The starting design is a helical minibinder of 64 residues, and modelling cannot place it on its target with any confidence. That target is Pal, the peptidoglycan-associated lipoprotein of bacteria.

Target sequence: MSSKDITGSQIASEEKSVDLEKMARAQSPVNDIHFDFDSSSIRPDARETLRENADYFMNNRISSIIIEGHCDEKGTNEYNMALGERRAQETKKYLVNLGVKESLMQTVSFGEENPLDPASNEDAWAKNRRAHFAVNP

Starting design: ELREEISELERRAERQGAPRAARILRRLKDRVEAGSDAAFSRALSTQLGVNIRKQVDYLAFLLQ

The predicted pose of the binder on its target:
Amino acid sequence: MSSKDITGSQIASEEKSVDLEKMARAQSPVNDIHFDFDSSSIRPDARETLRENADYFMNNRISSIIIEGHCDEKGTNEYNMALGERRAQETKKYLVNLGVKESLMQTVSFGEENPLDPASNEDAWAKNRRAHFAVNP
Amino acid sequence: ELREEISELERRAERQGAPRAARILRRLKDRVEAGSDAAFSRALSTQLGVNIRKQVDYLAFLLQ
């Protein structure tokens, strides 16, 4: 039984659409970076991750990259929307300095609206302070 | 019109089994329905409104 017909192509398209939740958690071809509380500064561990991500972006055919900025729940929604945007912009700037084409990258902030872990404790908050990459080949 | 656009995308996300997208769209819809002009009434609110538009456009693209 062949699995390579038109149905296979349609399934791949639907899987990409349904994959939005997986992209939020694990399906990006590159790794998230994390931030300290109330900071948009690129941490030393994040620099290594961004170097690896940049290598991926420059060695593969990429149509576009969306850099999502995220925050923990502490602070107001408006404050965190702005902080998320700063995190995404600082991440973009760093990748430009590593050689990634600026025109490939757009930023969006989700502020505190899309936690990876919605629990109200430090372990969850640390996970939520992140930049995530949605990569469109 | 934005509220209706968000509502249609929310229904699409639910049909496609994308609960994260659906949750985000519900929160955006609640903000718009509450009549909060925080996203649209000041310089910071203007940036918030731009970001809402970015989120809607991004999610619409992913849910095609």

No experiment stands behind the structures or binding outcomes here; all are computed. Each mutant is made from the running best and compared with it.

## Mutant 1

Q: Does R27K make this a better or a worse binder?

A: A better binder, by prediction. Where the model had no reliable placement, Lys27 on the binder's second helix now grazes target Glu113. Lysine keeps arginine's positive charge in a slimmer side chain, but so light a contact hardly explains the gain. R27K is carried forward.

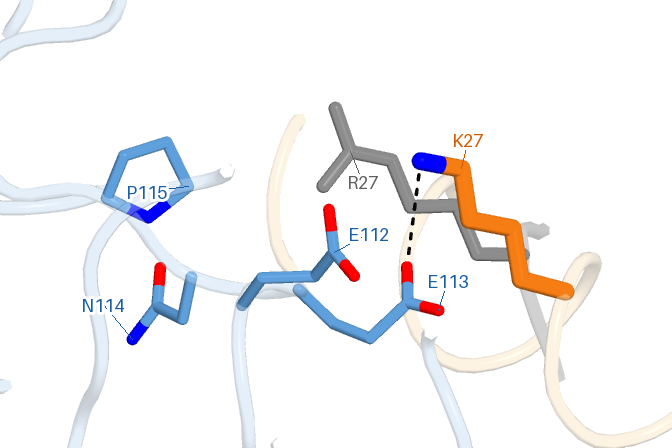
R27K beside target Glu112, Glu113, Asn114 and Pro115, with the old side chain gray, the new one orange and the target's residues blue. In every panel, a dashed line is a polar contact in that particular model; the description keeps to bonds found in a majority of the models.

## Mutant 2

Q: Does L48A strengthen, weaken or preserve binding?

A: It strengthens binding, by the computed estimate. Neither leucine nor alanine at this third-helix position keeps a consistent contact with the target, and binder Asn51 loses its contact with target Met81. The contacts leave the improvement unexplained. L48A joins the running best.

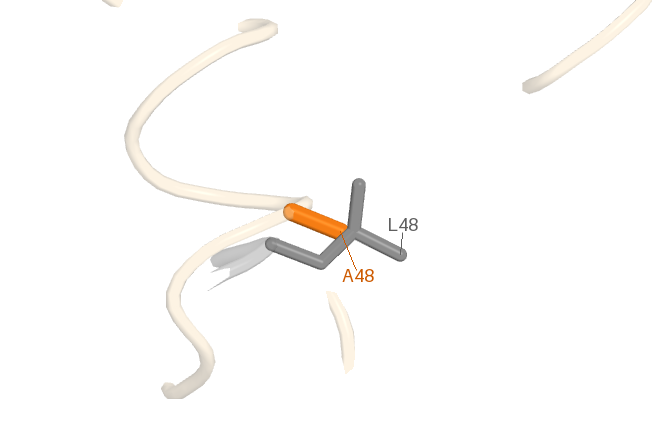
L48A, with no target residue close enough to be drawn.

## Mutant 3

Q: How do K27H, N51Q and L62H together affect the bound state?

A: It is predicted to be greatly destabilised. Beforehand, binder Lys27 rests against target Glu113, binder Asn51 hydrogen-bonds to the backbone of target Ser109, and binder Leu62 lies against target Met23. Afterwards the model finds no dependable placement. Histidine is usually uncharged and is more polar than leucine, so it may suit neither partner, while glutamine may be too long for the backbone bond. No single mutation can be blamed, and none is kept.

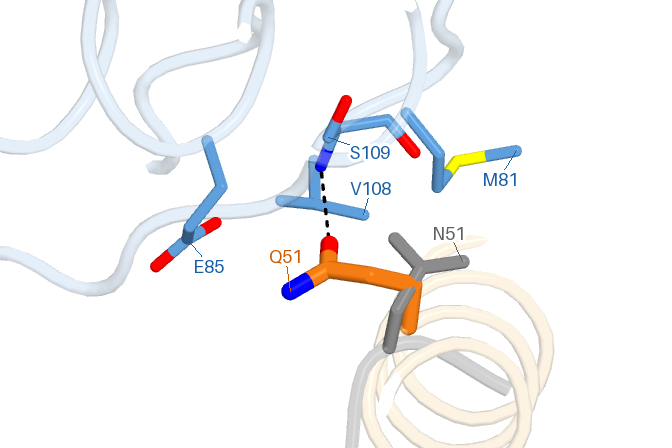
N51Q with target Met81, Glu85, Val108 and Ser109.

## Mutant 4

Q: Would Y58Q likely compromise the binder's hold on the target?

A: Yes, severely, the model predicts. Tyr58, on the binder's third helix, nestles among target Ile66, Glu68, Val108, Phe110 and Ala134, and hydrogen-bonds to Glu68. With glutamine, the whole placement becomes uncertain. Glutamine can form hydrogen bonds but lacks a broad ring, which suggests that this largely nonpolar strand surface needs tyrosine's size and shape. Tyr58 stays.

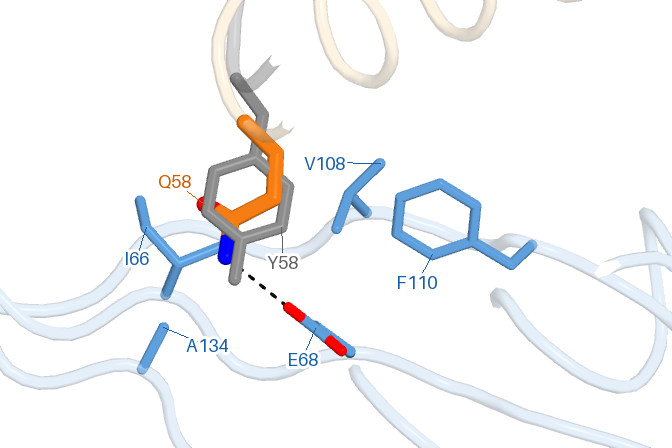
Y58Q among target Ile66, Glu68, Val108, Phe110 and Ala134.

## Mutant 5

Q: Is the binder better or worse with N51L?

A: Better, according to the model. Binder Asn51 gives up its hydrogen bond to the backbone of target Ser109, and Leu51 settles against Met81 and Glu85 on a target helix. Leucine plausibly suits the methionine and the carbon stem of the glutamate.

Other contacts change too. Binder Lys27 forms a salt bridge with target Glu113, binder Arg31 reaches target Asn77, and binder Leu59 meets target Phe110. Meanwhile binder Lys54 leaves target Val108, and binder Gln55 loses its own bond to the Ser109 backbone. N51L is carried forward.

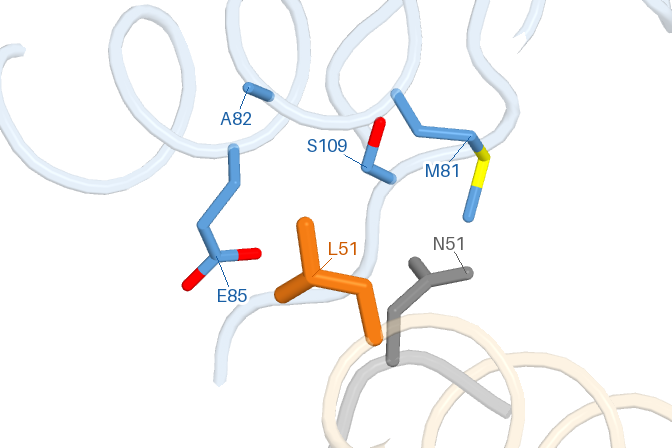
N51L with target Met81, Ala82, Glu85 and Ser109.

## Mutant 6

Q: What is the best estimate for L28F, L44E and Q55A together: stronger, weaker or preserved binding?

A: Stronger, by this prediction. On the binder's second helix, Leu28 has no lasting contact, whereas Phe28 reaches target Met81, Phe110 and Glu113. On the third helix, Gln55 lies against target Phe110, while the smaller Ala55 only brushes target Val108 and Ser109. Position 44 stays off the target, and binder Lys27 loses its salt bridge.

An aromatic ring suits methionine and phenylalanine neighbours, and Ala55 may make room for it, but the mutations are not tested apart. All three are kept.

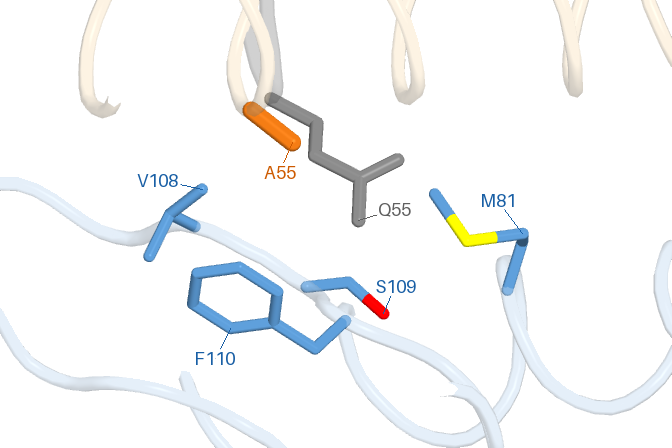
Q55A with target Met81, Val108, Ser109 and Phe110.

## Mutant 7

Q: What does R31Y do to the bound state?

A: Its predicted stability is essentially unaltered. Arg31, on the binder's second helix, leans on target Asn77; tyrosine keeps that contact and adds target Glu78. The extra contact may merely offset losing a positive charge near an acidic surface. Arg31 is retained.

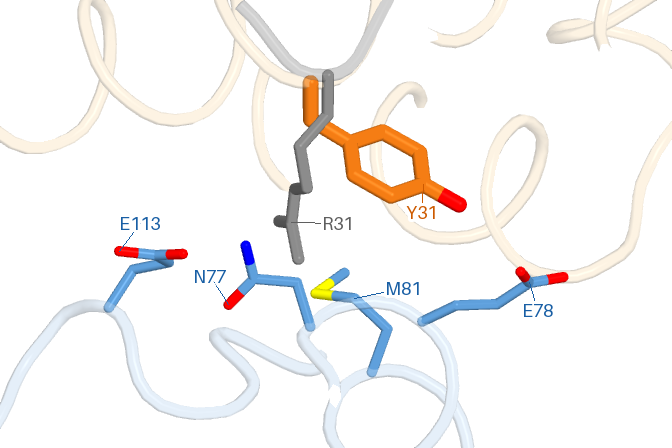
R31Y with target Asn77, Glu78, Met81 and Glu113.

## Mutant 8

Q: Is R23K likely to compromise the binder's hold?

A: Unlikely; the modelled hold stays about the same. Arg23, on the binder's second helix, just skims target Glu113, and lysine loses that touch while keeping the charge. The contact apparently contributes little. The running best is unchanged.

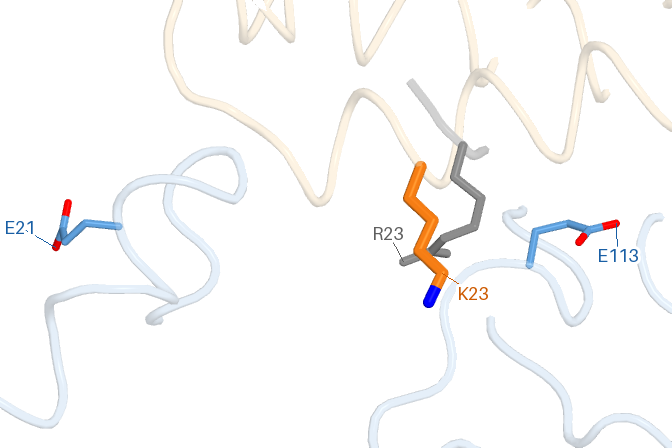
R23K with target Glu21 and Glu113.

## Mutant 9

Q: Do G35I, G49L and D57E make a better or a worse binder?

A: A better one, as computed. None of the original residues holds a contact with the target. Ile35, on the binder's second helix, now lightly touches target Glu78, while Leu49 and Glu57 on the third helix remain clear. Binder Ala48 also comes to rest against Glu78.

Replacing flexible glycines often steadies a helix, and glutamate favours helices more than aspartate does. The gain may therefore come partly from a firmer binder, though no mutation can be credited alone. All three enter the running best.

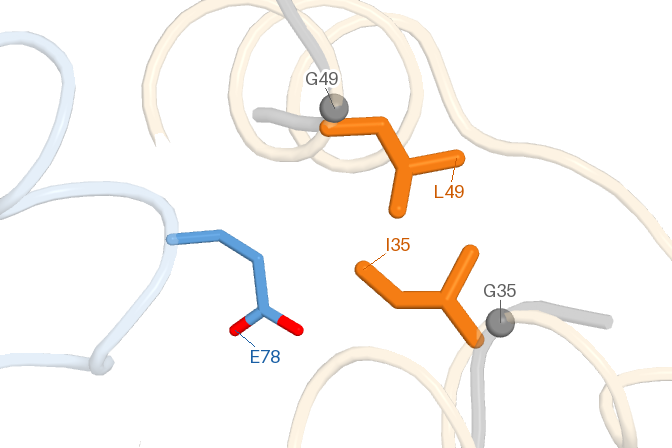
G35I and G49L with target Glu78.

## Mutant 10

Q: Do F28A, L62F and L63M strengthen, weaken or preserve binding?

A: They weaken it greatly, by the model's estimate. Shrinking binder Phe28 to alanine removes its contacts with target Met81, Phe110 and Glu113. At the end of the binder's third helix, Leu62 touches target Leu20 and Met23, but Phe62 keeps only Met23; Met63 reaches Leu20, which Leu63 did not. Binder Ala55 gains target Phe110, and binder Ala48 loses target Glu78.

The space left by the missing ring is a plausible cause, although the other mutations may share the blame. All are dropped.

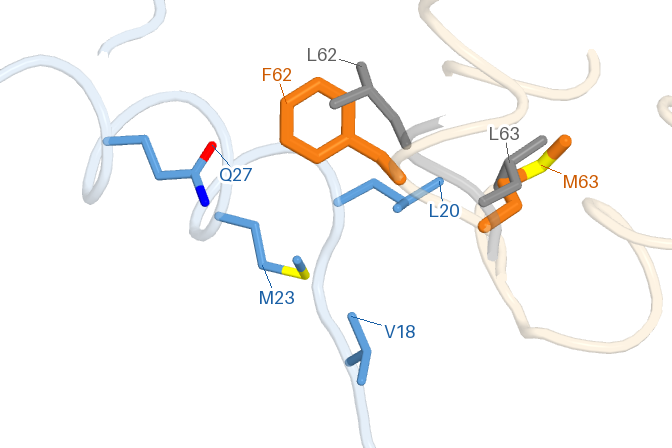
L62F and L63M with target Val18, Leu20, Met23 and Gln27.

## Mutant 11

Q: How does A39G affect the bound state?

A: The model leaves it about as stable. Position 39 sits in a binder loop, and neither residue engages the target. The loop seems to tolerate glycine's flexibility without benefiting from it. Ala39 stays.

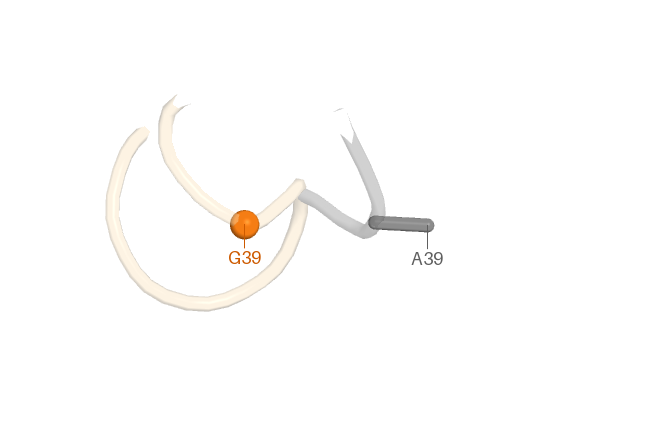
A39G, with the old binder laid onto the new pose and no target residue near enough to be drawn.

## Mutant 12

Q: Would P19R likely loosen the binder's hold?

A: Probably not; the predicted hold is much the same. At the start of the binder's second helix, neither proline nor arginine finds a regular partner on the target, so the added charge has little to act on. The mutation is not kept.

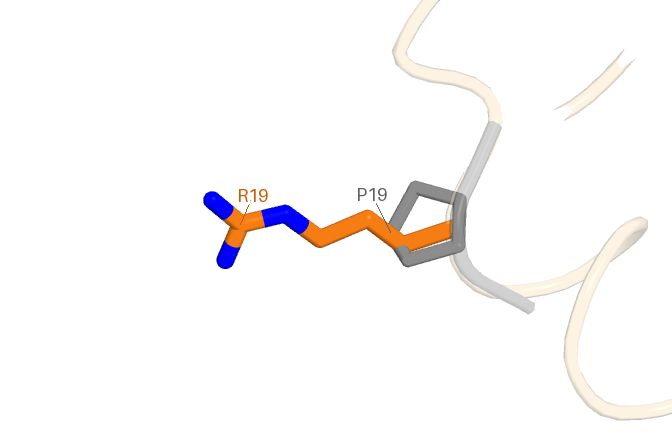
P19R, with no target residue within drawing range.

## Mutant 13

Q: Does A43P give a better or a worse binder?

A: Neither; the prediction stays comparable. Position 43 is off the interface before and after. Proline often disrupts helices, but this site lies near the start of the binder's third helix, where it may be easier to accommodate. Ala43 remains.

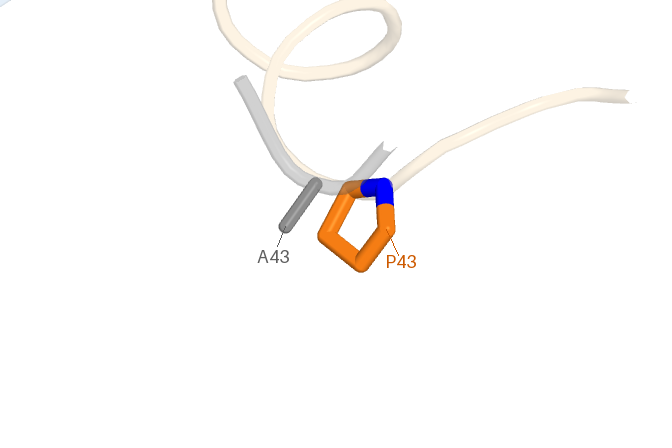
A43P, with no target residue close enough to appear.

## Mutant 14

Q: Does K29R strengthen, weaken or preserve binding?

A: It preserves binding, by the computed estimate. The swap keeps a positive charge at a second-helix position that does not engage the target. Binder Pro19 picks up a contact with target Asp19, to no evident benefit. The running best stands.

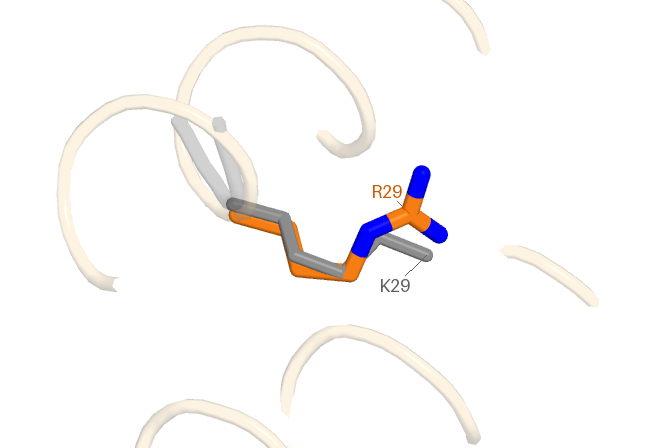
K29R, with no target residue near enough to be shown.

## Mutant 15

Q: What is the impact of K27Q, A48E and L51V on the bound state?

A: It is destabilised in the model. Binder Gln27 keeps lysine's contact with target Glu113 and adds a hydrogen bond, while binder Val51, like leucine, touches target Met81 and Glu85. Binder Glu48 still contacts target Glu78, but unlike alanine it brings a negative charge there.

The binder shifts on the target. Its Glu44 also approaches Glu78, its Arg23 bonds to the Glu113 backbone, and its Arg31 leaves target Asn77. Charge repulsion is a reasonable suspect, though the shorter valine or the loss of lysine's charge could contribute. None is carried forward.

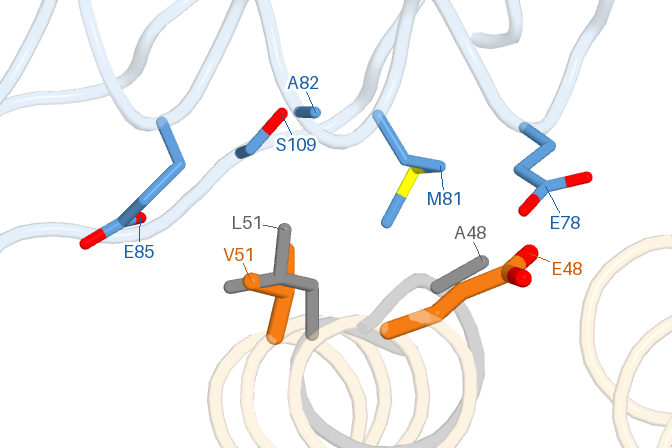
L51V and A48E with target Glu78, Met81, Ala82, Glu85 and Ser109.

## Mutant 16

Q: Would S41T likely compromise the hold on the target?

A: Unlikely; the computed hold stays about level. Threonine keeps serine's hydroxyl and adds a methyl group, at a binder loop position where neither residue meets the target. Ser41 is retained.

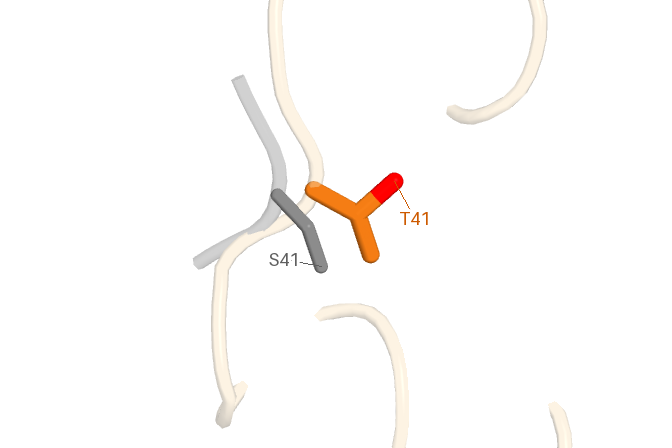
S41T, with no target residue close enough to be drawn.

## Mutant 17

Q: Does Q47R turn this into a better or a worse binder?

A: Neither; it is predicted to be comparable. Gln47, on the binder's third helix, grazes target Ala82, and arginine grazes both Ala82 and Glu85. The opposite charges form no salt bridge, which may be why nothing is gained. Gln47 stays.

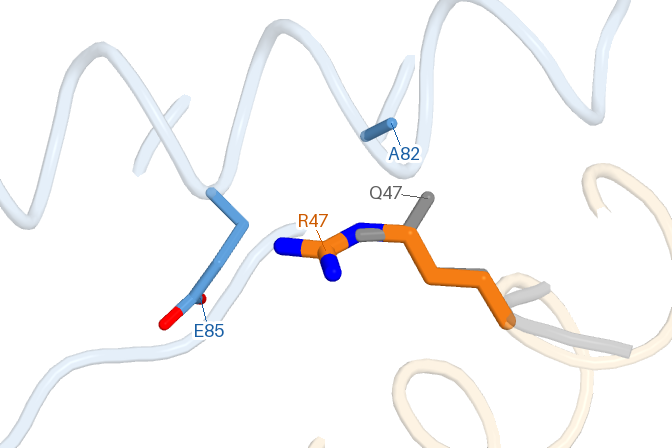
Q47R with target Ala82 and Glu85.

## Mutant 18

Q: Do R20H, K27N and A55F strengthen, weaken or preserve binding?

A: They weaken it, by this prediction. Arg20, on the binder's second helix, lies against target Glu21 and hydrogen-bonds to target Asn114 and the Pro115 backbone, despite the like charge of target Arg25 nearby. The shorter histidine loses those bonds and touches target Leu20 and Met23 instead. Binder Asn27 trades lysine's packing against target Glu113 for a hydrogen bond.

Where binder Ala55 only brushed the target, Phe55 presses against target Val108 and Phe110, and binder Phe28 and Leu59 both lose Phe110. Crowding by the new ring and the lost arginine bonds are both plausible causes, and this mutant cannot separate them. The mutations are discarded.

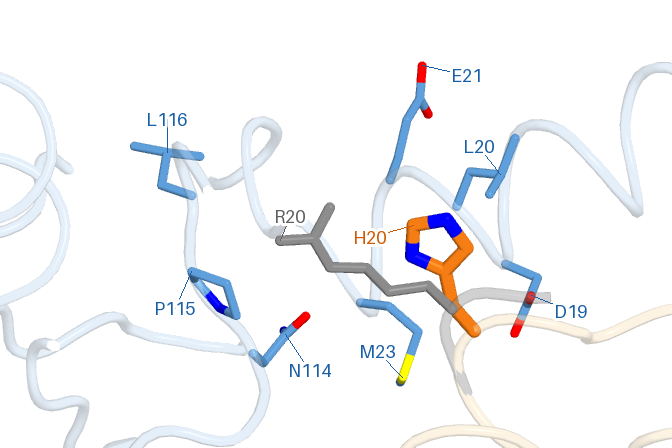
R20H with target Leu20, Glu21, Met23, Asn114 and Pro115.

## The resulting design

The overall best is mutant 9, which carries R27K, L28F, G35I, L44E, L48A, G49L, N51L, Q55A and D57E. It is predicted to bind far better than the starting design, and its interface is modelled with confidence.

Final design: ELREEISELERRAERQGAPRAARILRKFKDRVEAISDAAFSRAESTQALVLIRKAVEYLAFLLQ

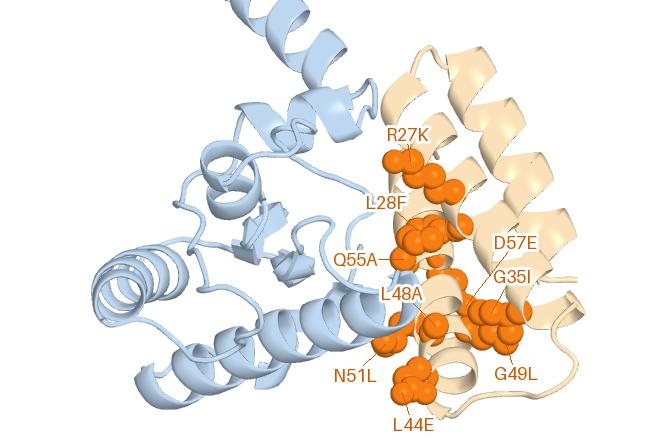
The whole final complex, with the target pale blue, the binder pale orange and the side chains that differ from the start as orange spheres.

## What this target wants

The predictions favour a nonpolar centre built around target Phe110 and Met81. Binder Tyr58 has the clearest support, with its ring against target Ile66, Val108 and Phe110 and a hydrogen bond to Glu68. Leucine at binder position 51 is preferred to asparagine beside Met81. An aromatic Phe28 spans Met81 and Phe110, though its evidence comes from combined mutations. Binder Ile24, Ile52 and Leu59 complete this centre, while Ala21 and Leu62 cover target Leu20.

Around the edge, the favoured design uses long, positively charged side chains. Binder Arg20 bonds to target Asn114 and Pro115, and Lys27 lies against target Glu113. Binder Lys54, never varied, forms a salt bridge with target Glu85 and hydrogen-bonds to Thr107. The predictions also favour small residues at binder positions 48 and 55, and possibly helix residues other than glycine at 35 and 49.

Above all, they argue against replacing Tyr58 with a smaller polar residue such as glutamine. More tentatively, because these mutations come in groups, they argue against shrinking Phe28, shortening Arg20, adding bulk at 55, replacing Leu62, or placing a negative charge beside target Glu78.